Mutations in an antibody Fv against an M67 family metallopeptidase

The target was an M67 family metallopeptidase from a Planctomycetota bacterium: MLEVARSIYEEMVAHAERAYPDECCGVMVGRLLGETNRVERIFEAANVAEVRRRDRFEMDPGGILVADGWARANGMDVVGFYHSHPDHPPVPSATDNERARPGFHDGYSFLILSIQKGKHAGGRSWTLSGDRLADEPLQIVAGR

The starting Fv, with its heavy chain (HC) and light chain (LC) each numbered sequentially, was: VH: QVQLVQSGAEVKKPGASVKVSCKASGYTSTSRYRHWVRQAPGQGLEWMGEINTNSGNTNYNEKFKSRVTMTRDTSTSTVYMELSSLRSEDTAVYYCARPFLLTYFLLWGQGTTVTVSS VL: DIQMTQSPSSLSASVGDRVTITCRASQGIDSYLAWYQQKPGKAPKLLIYSASYLGTGVPSRFSGSGSGTDFTFTISSLQPEDIATYYCQQAYEIPATFGQGTKLEIK

In silico complex, binder last:
Amino acid sequence: MLEVARSIYEEMVAHAERAYPDECCGVMVGRLLGETNRVERIFEAANVAEVRRRDRFEMDPGGILVADGWARANGMDVVGFYHSHPDHPPVPSATDNERARPGFHDGYSFLILSIQKGKHAGGRSWTLSGDRLADEPLQIVAGR
Amino acid sequence: QVQLVQSGAEVKKPGASVKVSCKASGYTSTSRYRHWVRQAPGQGLEWMGEINTNSGNTNYNEKFKSRVTMTRDTSTSTVYMELSSLRSEDTAVYYCARPFLLTYFLLWGQGTTVTVSS
Amino acid sequence: DIQMTQSPSSLSASVGDRVTITCRASQGIDSYLAWYQQKPGKAPKLLIYSASYLGTGVPSRFSGSGSGTDFTFTISSLQPEDIATYYCQQAYEIPATFGQGTKLEIK
């Protein structure tokens, strides 16, 4: 399960709306609480894809290293990643599933934000189950 | 600062087992993965396997799968690697390592020398 | 398993020299490649990840390039403290696999 405060969810939505019509991406940092990934902070990452940014992304690995460094310094961990689907539903693409390799991404949450005509149209969270991404509960909590 | 501190050197006879510990220090939460990599004298690096420190799930290199067991103790932020039925070829330095992404090993323990001799 | 072949297995160079080490994967690994430096009696240190990205605090004289199967590691101006063995490693799939190493010595 992915748990995120509304203010942090809105930060990711704002990033995705600014990047429209390109895909955006970033890193979610927080705490592993049993089977719940609780997001405490996000780090925007550059989409460094050379072509077709509207339907693909390539996360800048330098941004991931920065997020990991901050997490370690603050007693936290990387809990997952987010990216946007401009004008598409918040469902994994064939490319998203191909990149979710067993043993490399186990236990991470993958949040996908749908941006329709430049506006947030929904979000769903996914986790690795075998060799493909499976739906997991997304809980947006108030008052945090 | 986060450090990985391993147990001390061990001398074993063929057929025995060895259990090496790797304790994470300098942070308050369990990191997601620990990996084990070994290096025989004068040789290269060989990946042995990984453990998810939250779930306890493991993936082992097929070469060691019948002889290796990895476990963790979340209360002490410690992982263990046990190698059984030791042979002289198992003489090596055993490292634990933490990736930041995939298998890019950013943090390494100091290594544990295991000597297997009659 | 993906096999990684380094070349050369050893080399000697002078301070200030440009040093190049190559690594070949037995199949395509995109850009999922790391380079490590290991000094005697020490654990390996990550220098390069994702083929071309420097680790934190790694000097800019170190660089990496390549994708697919052929990769290159370069030290632009060799320093005395660069005496070490260098390893490539694929991060494309498990088991993670390493090249056999390149021992670098100063003349």
């Amino acid at each position: 399960m992915l748990e995120v405060a509304r203010s942090i969810y809105e930060e990711m939505v704002a990033h995705a709306e600014r990047a429209y019509p390109d895909e955006c991406c970033g890193v979610m940092v927080g705490r592993l609480l049993g089977e719940t990934n609780r997001v405490e902070r996000i780090f925007e990452a550059a989409n460094v894809a050379e072509v077709r940014r509207r339907d693909r992304f390539e996360m800048d690995p330098g941004g991931i290293l920065v997020a990991d460094g901050w997490a370690r310094a603050n007693g936290m961990d990387v809990v997952g990643f987010y990216h946007s689907h401009p004008d598409h539903p918040p469902v994994p693409s064939a490319t998203d599933n191909e990149r979710a390799r067993p043993g490399f991404h186990d236990g991470y949450s993958f949040l996908i934000l749908s941006i329709q005509k430049g506006k947030h149209a929904g979000g769903r969270s996914w986790t690795l189950s075998g060799d493909r991404l499976a739906d997991e509960p997304l809980q947006i909590v108030a008052g945090r | 600062q986060v450090q990985l501190v391993q147990s001390g050197a061990e001398v074993k006879k063929p057929g025995a087992s060895v259990k090496v510990s790797c304790k994470a220090s300098g942070y308050t939460s369990t990191s997601r993965y620990r990996h084990w990599v070994r290096q025989a004298p004068g040789q290269g690096l060989e990946w042995m396997g990984e453990i998810n420190t939250n779930s306890g799930n493991t993936n082992y290199n097929e070469k060691f799968k019948s002889r290796v067991t990895m476990t963790r103790d979340t209360s002490t932020s410690t992982v263990y690697m046990e190698l059984s039925s030791l042979r002289s070829e198992d003489t090596a330095v055993y490292y634990c390592a933490r990736p930041f992404l995939l298998t890019y090993f950013l943090l390494w323990g100091q290594g544990t020398t295991v000597t297997v001799s009659s | 398993d993906i096999q990684m072949t380094q070349s050369p297995s050893s080399l000697s160079a002078s301070v200030g020299d440009r040093v190049t080490i190559t690594c070949r994967a037995s199949q395509g690994i995109d850009s999922y490649l790391a380079w490590y430096q290991q000094k005697p009696g020490k654990a390996p240190k990550l220098l390069i990840y994702s083929a071309s990205y420097l680790g934190t605090g790694v000097p800019s004289r170190f660089s990496g390039s390549g994708s697919g199967t052929d990769f290159t590691f370069t030290i632009s101006s060799l320093q005395p403290e660069d005496i070490a063995t260098y390893y490539c490693q694929q991060a494309y799939e498990i088991p993670a696999t390493f090249g056999q190493g390149t021992k670098l010595e100063i003349k």

All structures and effects on binding were computed, not measured, and reflect how a structure prediction judged the interface.

1. The first variant, HC N57I/LC E93R, came out behind the starting design in the prediction. HC Asn57 in CDR-H2 had grazed target Asp106, and LC Glu93 in CDR-L3 had grazed target Phe104. Neither replacement kept a consistent contact, and HC Arg32 also stopped packing against target Leu32. Isoleucine cannot offer a hydrogen bond to an aspartate as asparagine can, but that possible cost could not be separated from the charge reversal in the LC.

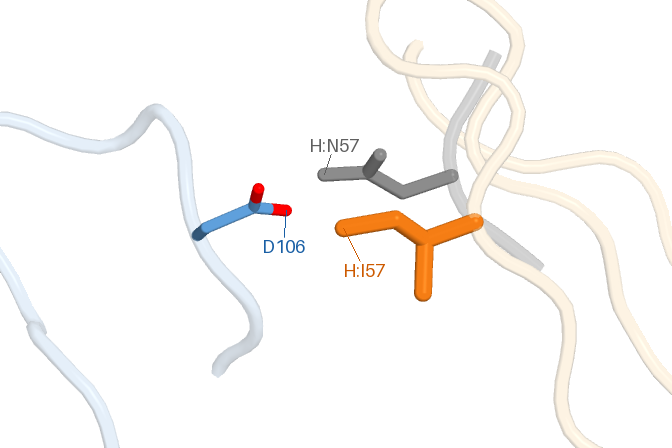
HC N57I near target Asp106, with the old side chain in gray, the new one in orange and the target in blue. Throughout, dashed lines are the polar contacts of just the one model drawn; the description keeps to bonds found in a majority of the models.

2. LC I94S, in CDR-L3, was predicted to bind more weakly than the starting design. The isoleucine had rested against target Phe104, whereas the small, polar serine found no lasting partner. The backbone hydrogen bond from HC Arg32 to target Asp77 disappeared too. Less hydrophobic cover for the phenyl ring was a plausible cost, at least in this background.

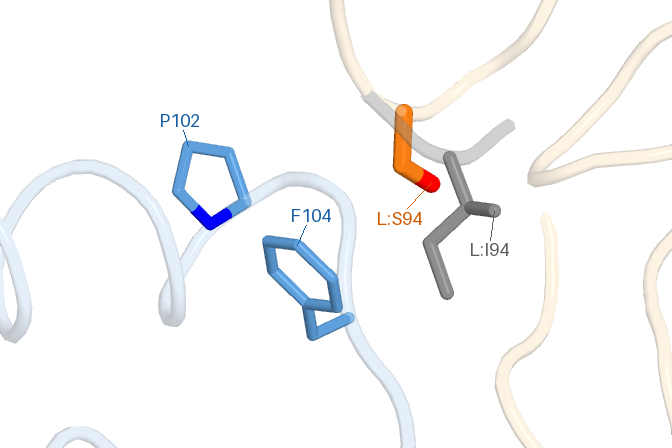
LC I94S with target Pro102 and Phe104.

3. LC S31K left the prediction essentially unchanged and was not kept. Neither serine nor lysine at this CDR-L1 position made a persistent contact with the target, so the added length and positive charge presumably had nothing to act on.

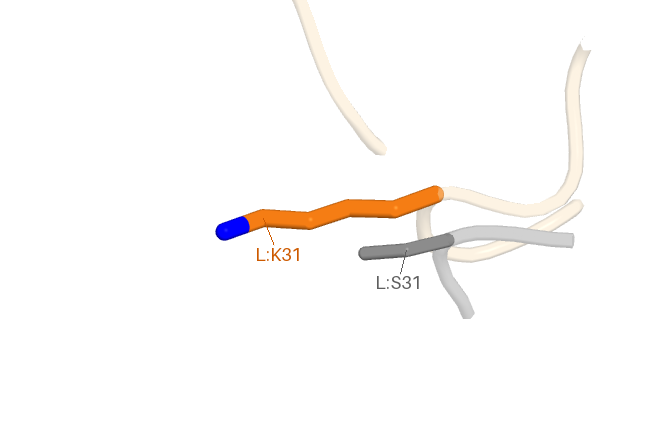
LC S31K, with no target residue near enough to be drawn.

4. With LC Y53R, in CDR-L2, the modelled interface deteriorated sharply. Arginine preserved the tyrosine's packing against target Pro61 and added a salt bridge to target Asp60, so the local contacts did not explain the result. Elsewhere, however, HC Arg32 lost both its contact with target Leu32 and its backbone hydrogen bond to target Asp77. The new ion pair may have come at the price of a poorer fit across the Fv.

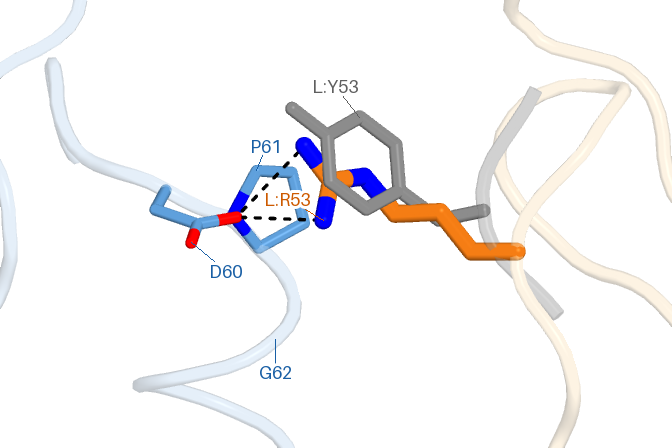
LC Y53R beside target Asp60, Pro61 and Gly62.

5. The CDR-L2 double mutation LC Y53F/T56V ranked lower than the starting design. Phenylalanine lay against target Pro61 as tyrosine had, and valine packed against target Leu65, which threonine had only brushed. Each mutation removed a hydroxyl, and a more hydrophobic loop might have seemed well suited to these nonpolar helix residues. The contacts gave no clear reason for the decline, nor did they show which mutation was responsible.

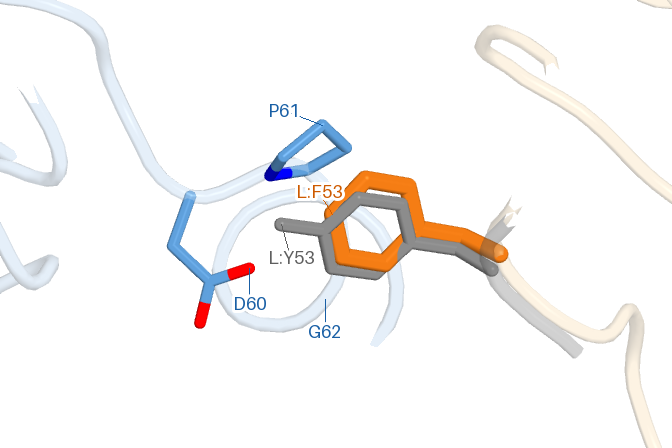
LC Y53F with target Asp60, Pro61 and Gly62.

6. HC L102I, in CDR-H3, was expected to hurt binding, leaving the starting sequence as the best design so far. Leucine had packed against target Phe104, while isoleucine scarcely reached it, although HC Tyr27 gained a contact with target Arg72. Isoleucine branches closer to the backbone, and the loop may have accommodated that shape poorly. The diminished contact need not itself have been the cause.

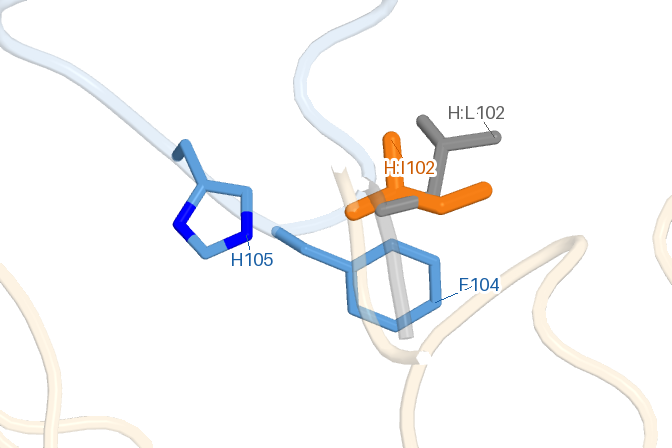
HC L102I near target Phe104 and His105.

7. HC L101W/LC I94S came out ahead in the prediction and became the best design so far. In CDR-H3, HC Leu101 had contacted only target Ile64, whereas tryptophan also reached target Phe81 and His105. LC Ser94 retained just a glancing contact with target Phe104, and LC Tyr49 lost its hydrogen bond to the backbone of target Pro61. Since LC I94S alone had ranked lower in variant 2, the tryptophan was the likelier source of the gain, perhaps because its broad indole covered surface that leucine could not span. Both mutations were carried forward.

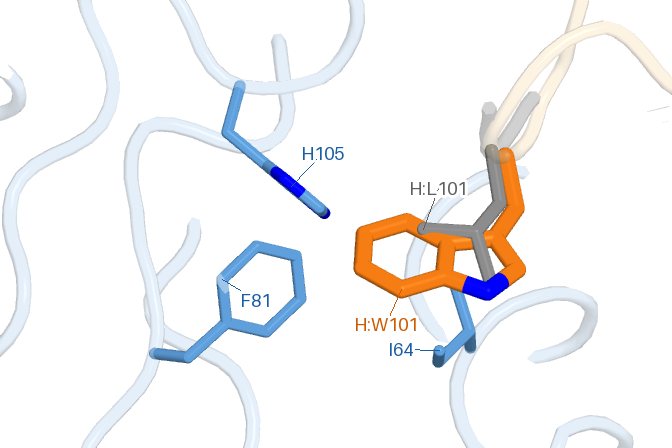
HC L101W with target Ile64, Phe81 and His105.

8. Adding HC S31G, in CDR-H1, improved the modelled interface, and this variant took over as the best design so far. Serine and glycine both hydrogen-bonded to target Asp77 through the backbone, so that interaction needed no side chain. Elsewhere, LC Tyr49 gained packing against target Gly62. Glycine's conformational freedom may have let the loop settle more comfortably, though the local contacts revealed no difference.

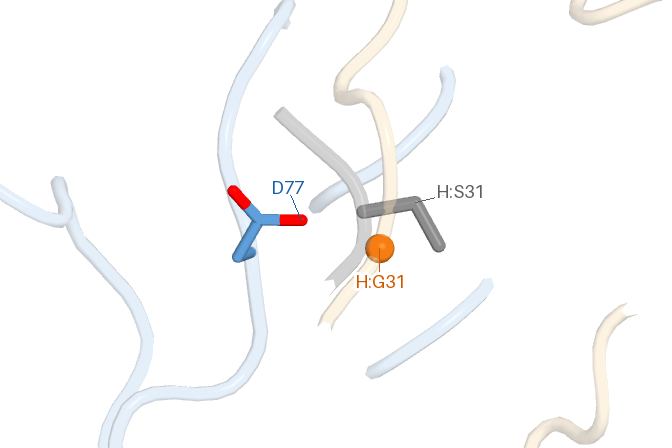
HC S31G beside target Asp77.

9. HC F100K/LC Y53S fell far behind the best design so far in the prediction. HC Phe100 in CDR-H3 had lain across Ile64, Leu65 and Asp68 of a target helix, and LC Tyr53 had covered nearby target Pro61. The mutated Fv could not be placed on the target with any confidence, so there were no new contacts to interpret. Putting a charge where an aromatic ring had met hydrophobic side chains was a likely problem, but the lysine was not tested alone.

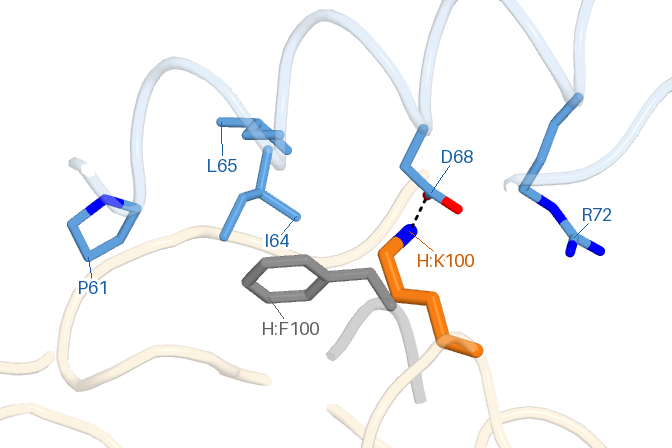
HC F100K with target Pro61, Ile64, Leu65, Asp68 and Arg72.

10. LC S31K, now made in the background of variant 8, again ranked about level and was left out. As in variant 3, neither side chain engaged the target consistently. The intervening mutations had apparently not brought this CDR-L1 position into play.

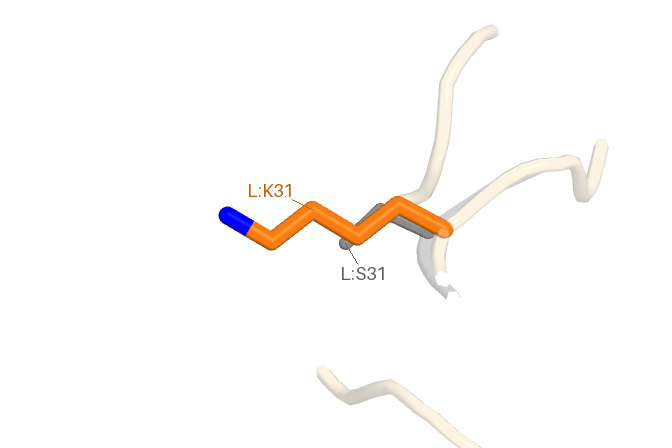
LC S31K, with no target residue within drawing distance.

11. HC T103S, in CDR-H3, made no appreciable difference to predicted binding, so threonine stayed. Without the methyl group, packing against target Phe104 dwindled to a light touch. HC Asn52 and Asn57 also lost their hydrogen bonds to target Asp106. These interactions seemed to contribute little on balance, perhaps because water can satisfy such polar groups nearly as well.

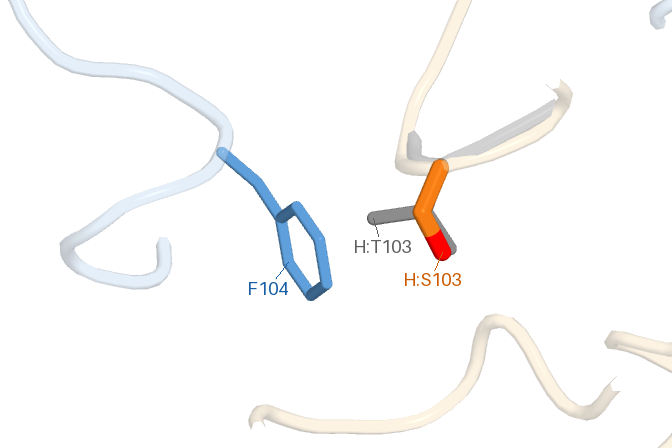
HC T103S next to target Phe104.

12. LC S50G, in CDR-L2, was expected neither to help nor to hurt and was not adopted. Serine had sat against target Pro61, and glycine gave up that contact. LC Tyr92 also ceased to pack against target Arg101. The serine was probably a minor partner for the proline, which the larger LC Tyr49 and Tyr53 also contacted.

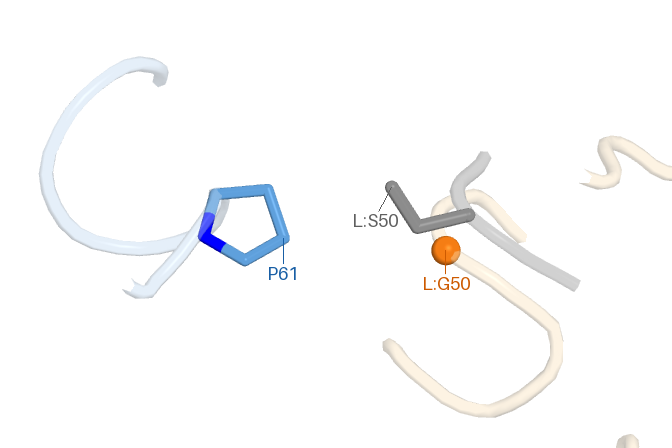
LC S50G near target Pro61.

13. HC G31S/W101S was predicted to bind much more weakly than the best design so far. HC Trp101 had packed against target Ile64 and Phe81, but serine there only skimmed Ile64. The restored HC Ser31 made marginal contact with target Asp77 in place of glycine's backbone hydrogen bond, and HC Ser29 lost its hold on target Met76 and Asp77. New packing of HC Tyr27 against target Arg72 and a backbone hydrogen bond from HC Arg32 to target Asp77 did not compensate. The result fitted a need for bulk at HC position 101, although undoing the favorable glycine probably contributed as well.

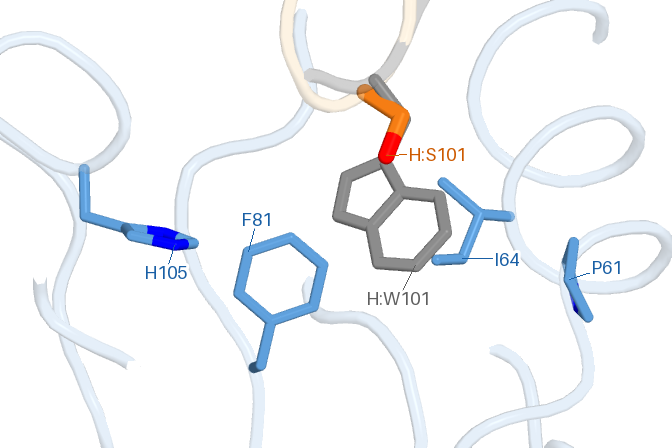
HC W101S with target Pro61, Ile64, Phe81 and His105.

14. With HC L102R the prediction held roughly steady, and leucine was retained. Arginine gave up the packing against target Phe104 and brought its positive charge close to target Arg101, while HC Ser29 lost its hydrogen bond to the backbone of target Met76. These changes looked unfavorable, and the contacts did not explain why they were tolerated. Taken with variant 6, the result suggested that packing against target Phe104 was dispensable here and that isoleucine's branching had been the greater difficulty.

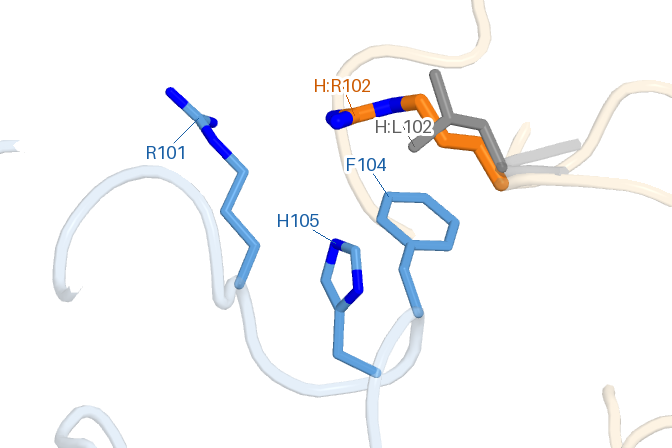
HC L102R beside target Arg101, Phe104 and His105.

15. LC Y53Q ranked alongside the best design so far and did not replace it. Glutamine made no stable contact where tyrosine had met target Pro61. LC Ser50 also came away from that proline, and HC Asn52 and Asn57 lost hydrogen bonds to target Asp106. An aromatic ring therefore seemed optional at this position, which pointed to something particular to arginine in variant 4 and cast more suspicion on HC F100K in variant 9.

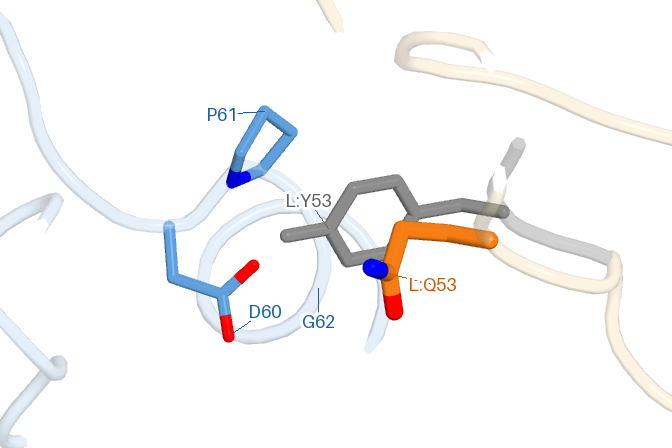
LC Y53Q with target Asp60, Pro61 and Gly62.

16. HC Y33H, in CDR-H1, was predicted to bind more tightly and became the best design so far. Tyrosine had packed against target Phe104 and Asp106 and hydrogen-bonded to the Asp106 backbone. Histidine kept that bond but packed against target Tyr108 instead. HC Leu102 gained a contact with target His105, while LC Tyr92 lost its packing and backbone hydrogen bond with target Arg101. The smaller ring may have fitted this target loop better while still supplying a polar partner for its backbone.

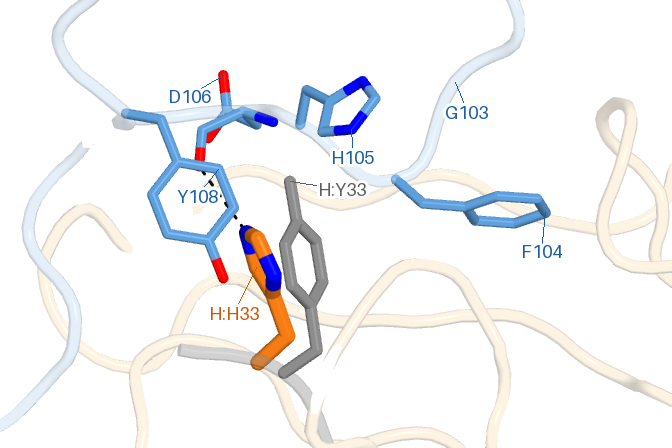
HC Y33H with target Gly103, Phe104, His105, Asp106 and Tyr108.

Variant 16 was the best design overall and came out far ahead of the start in the prediction. It carried HC S31G/Y33H/L101W and LC I94S, and its interface was modelled with confidence.

Its sequence was: VH: QVQLVQSGAEVKKPGASVKVSCKASGYTSTGRHRHWVRQAPGQGLEWMGEINTNSGNTNYNEKFKSRVTMTRDTSTSTVYMELSSLRSEDTAVYYCARPFWLTYFLLWGQGTTVTVSS VL: DIQMTQSPSSLSASVGDRVTITCRASQGIDSYLAWYQQKPGKAPKLLIYSASYLGTGVPSRFSGSGSGTDFTFTISSLQPEDIATYYCQQAYESPATFGQGTKLEIK

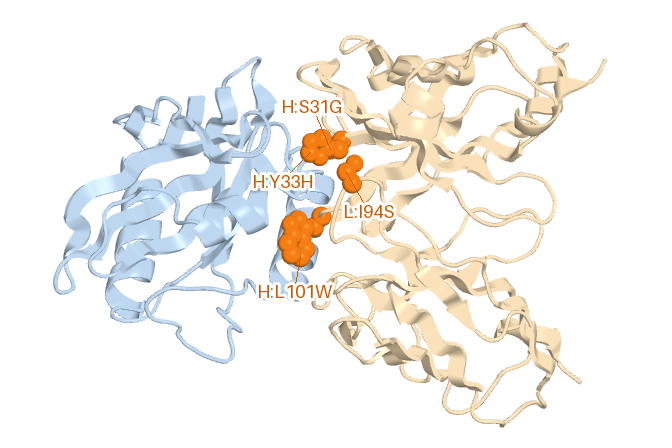
The final complex, with the target in pale blue, the Fv in pale orange and the side chains that differ from the start as orange spheres.

The predictions favored large hydrophobic side chains in CDR-H3, facing the target helix. In the final model, HC Phe100 covered target Ile64, Leu65 and Asp68, and HC Trp101 lay against target Pro61 and Ile64, its earlier contacts with target Phe81 and His105 no longer evident. Alongside them, LC Tyr49 packed against the same helix and HC Arg98 formed a salt bridge with target Asp68, though neither was tested by mutation.

In CDR-H1, the predictions preferred glycine at HC position 31, with its backbone bonded to target Asp77, and a compact, hydrogen-bonding histidine at HC position 33, facing target Asp106 and Tyr108. Between them, the unmutated HC Arg32 linked target Leu32 to target Gly107 and Tyr108. LC positions 31 and 50 and HC position 103 tolerated the mutations tried but gained nothing from them.

The predictions argued against arginine at LC position 53, despite its salt bridge, against isoleucine at HC position 102, and against LC I94S on its own. They also disfavored trading the CDR-H3 aromatics for charged or small polar residues, a warning that came from large losses in double mutants.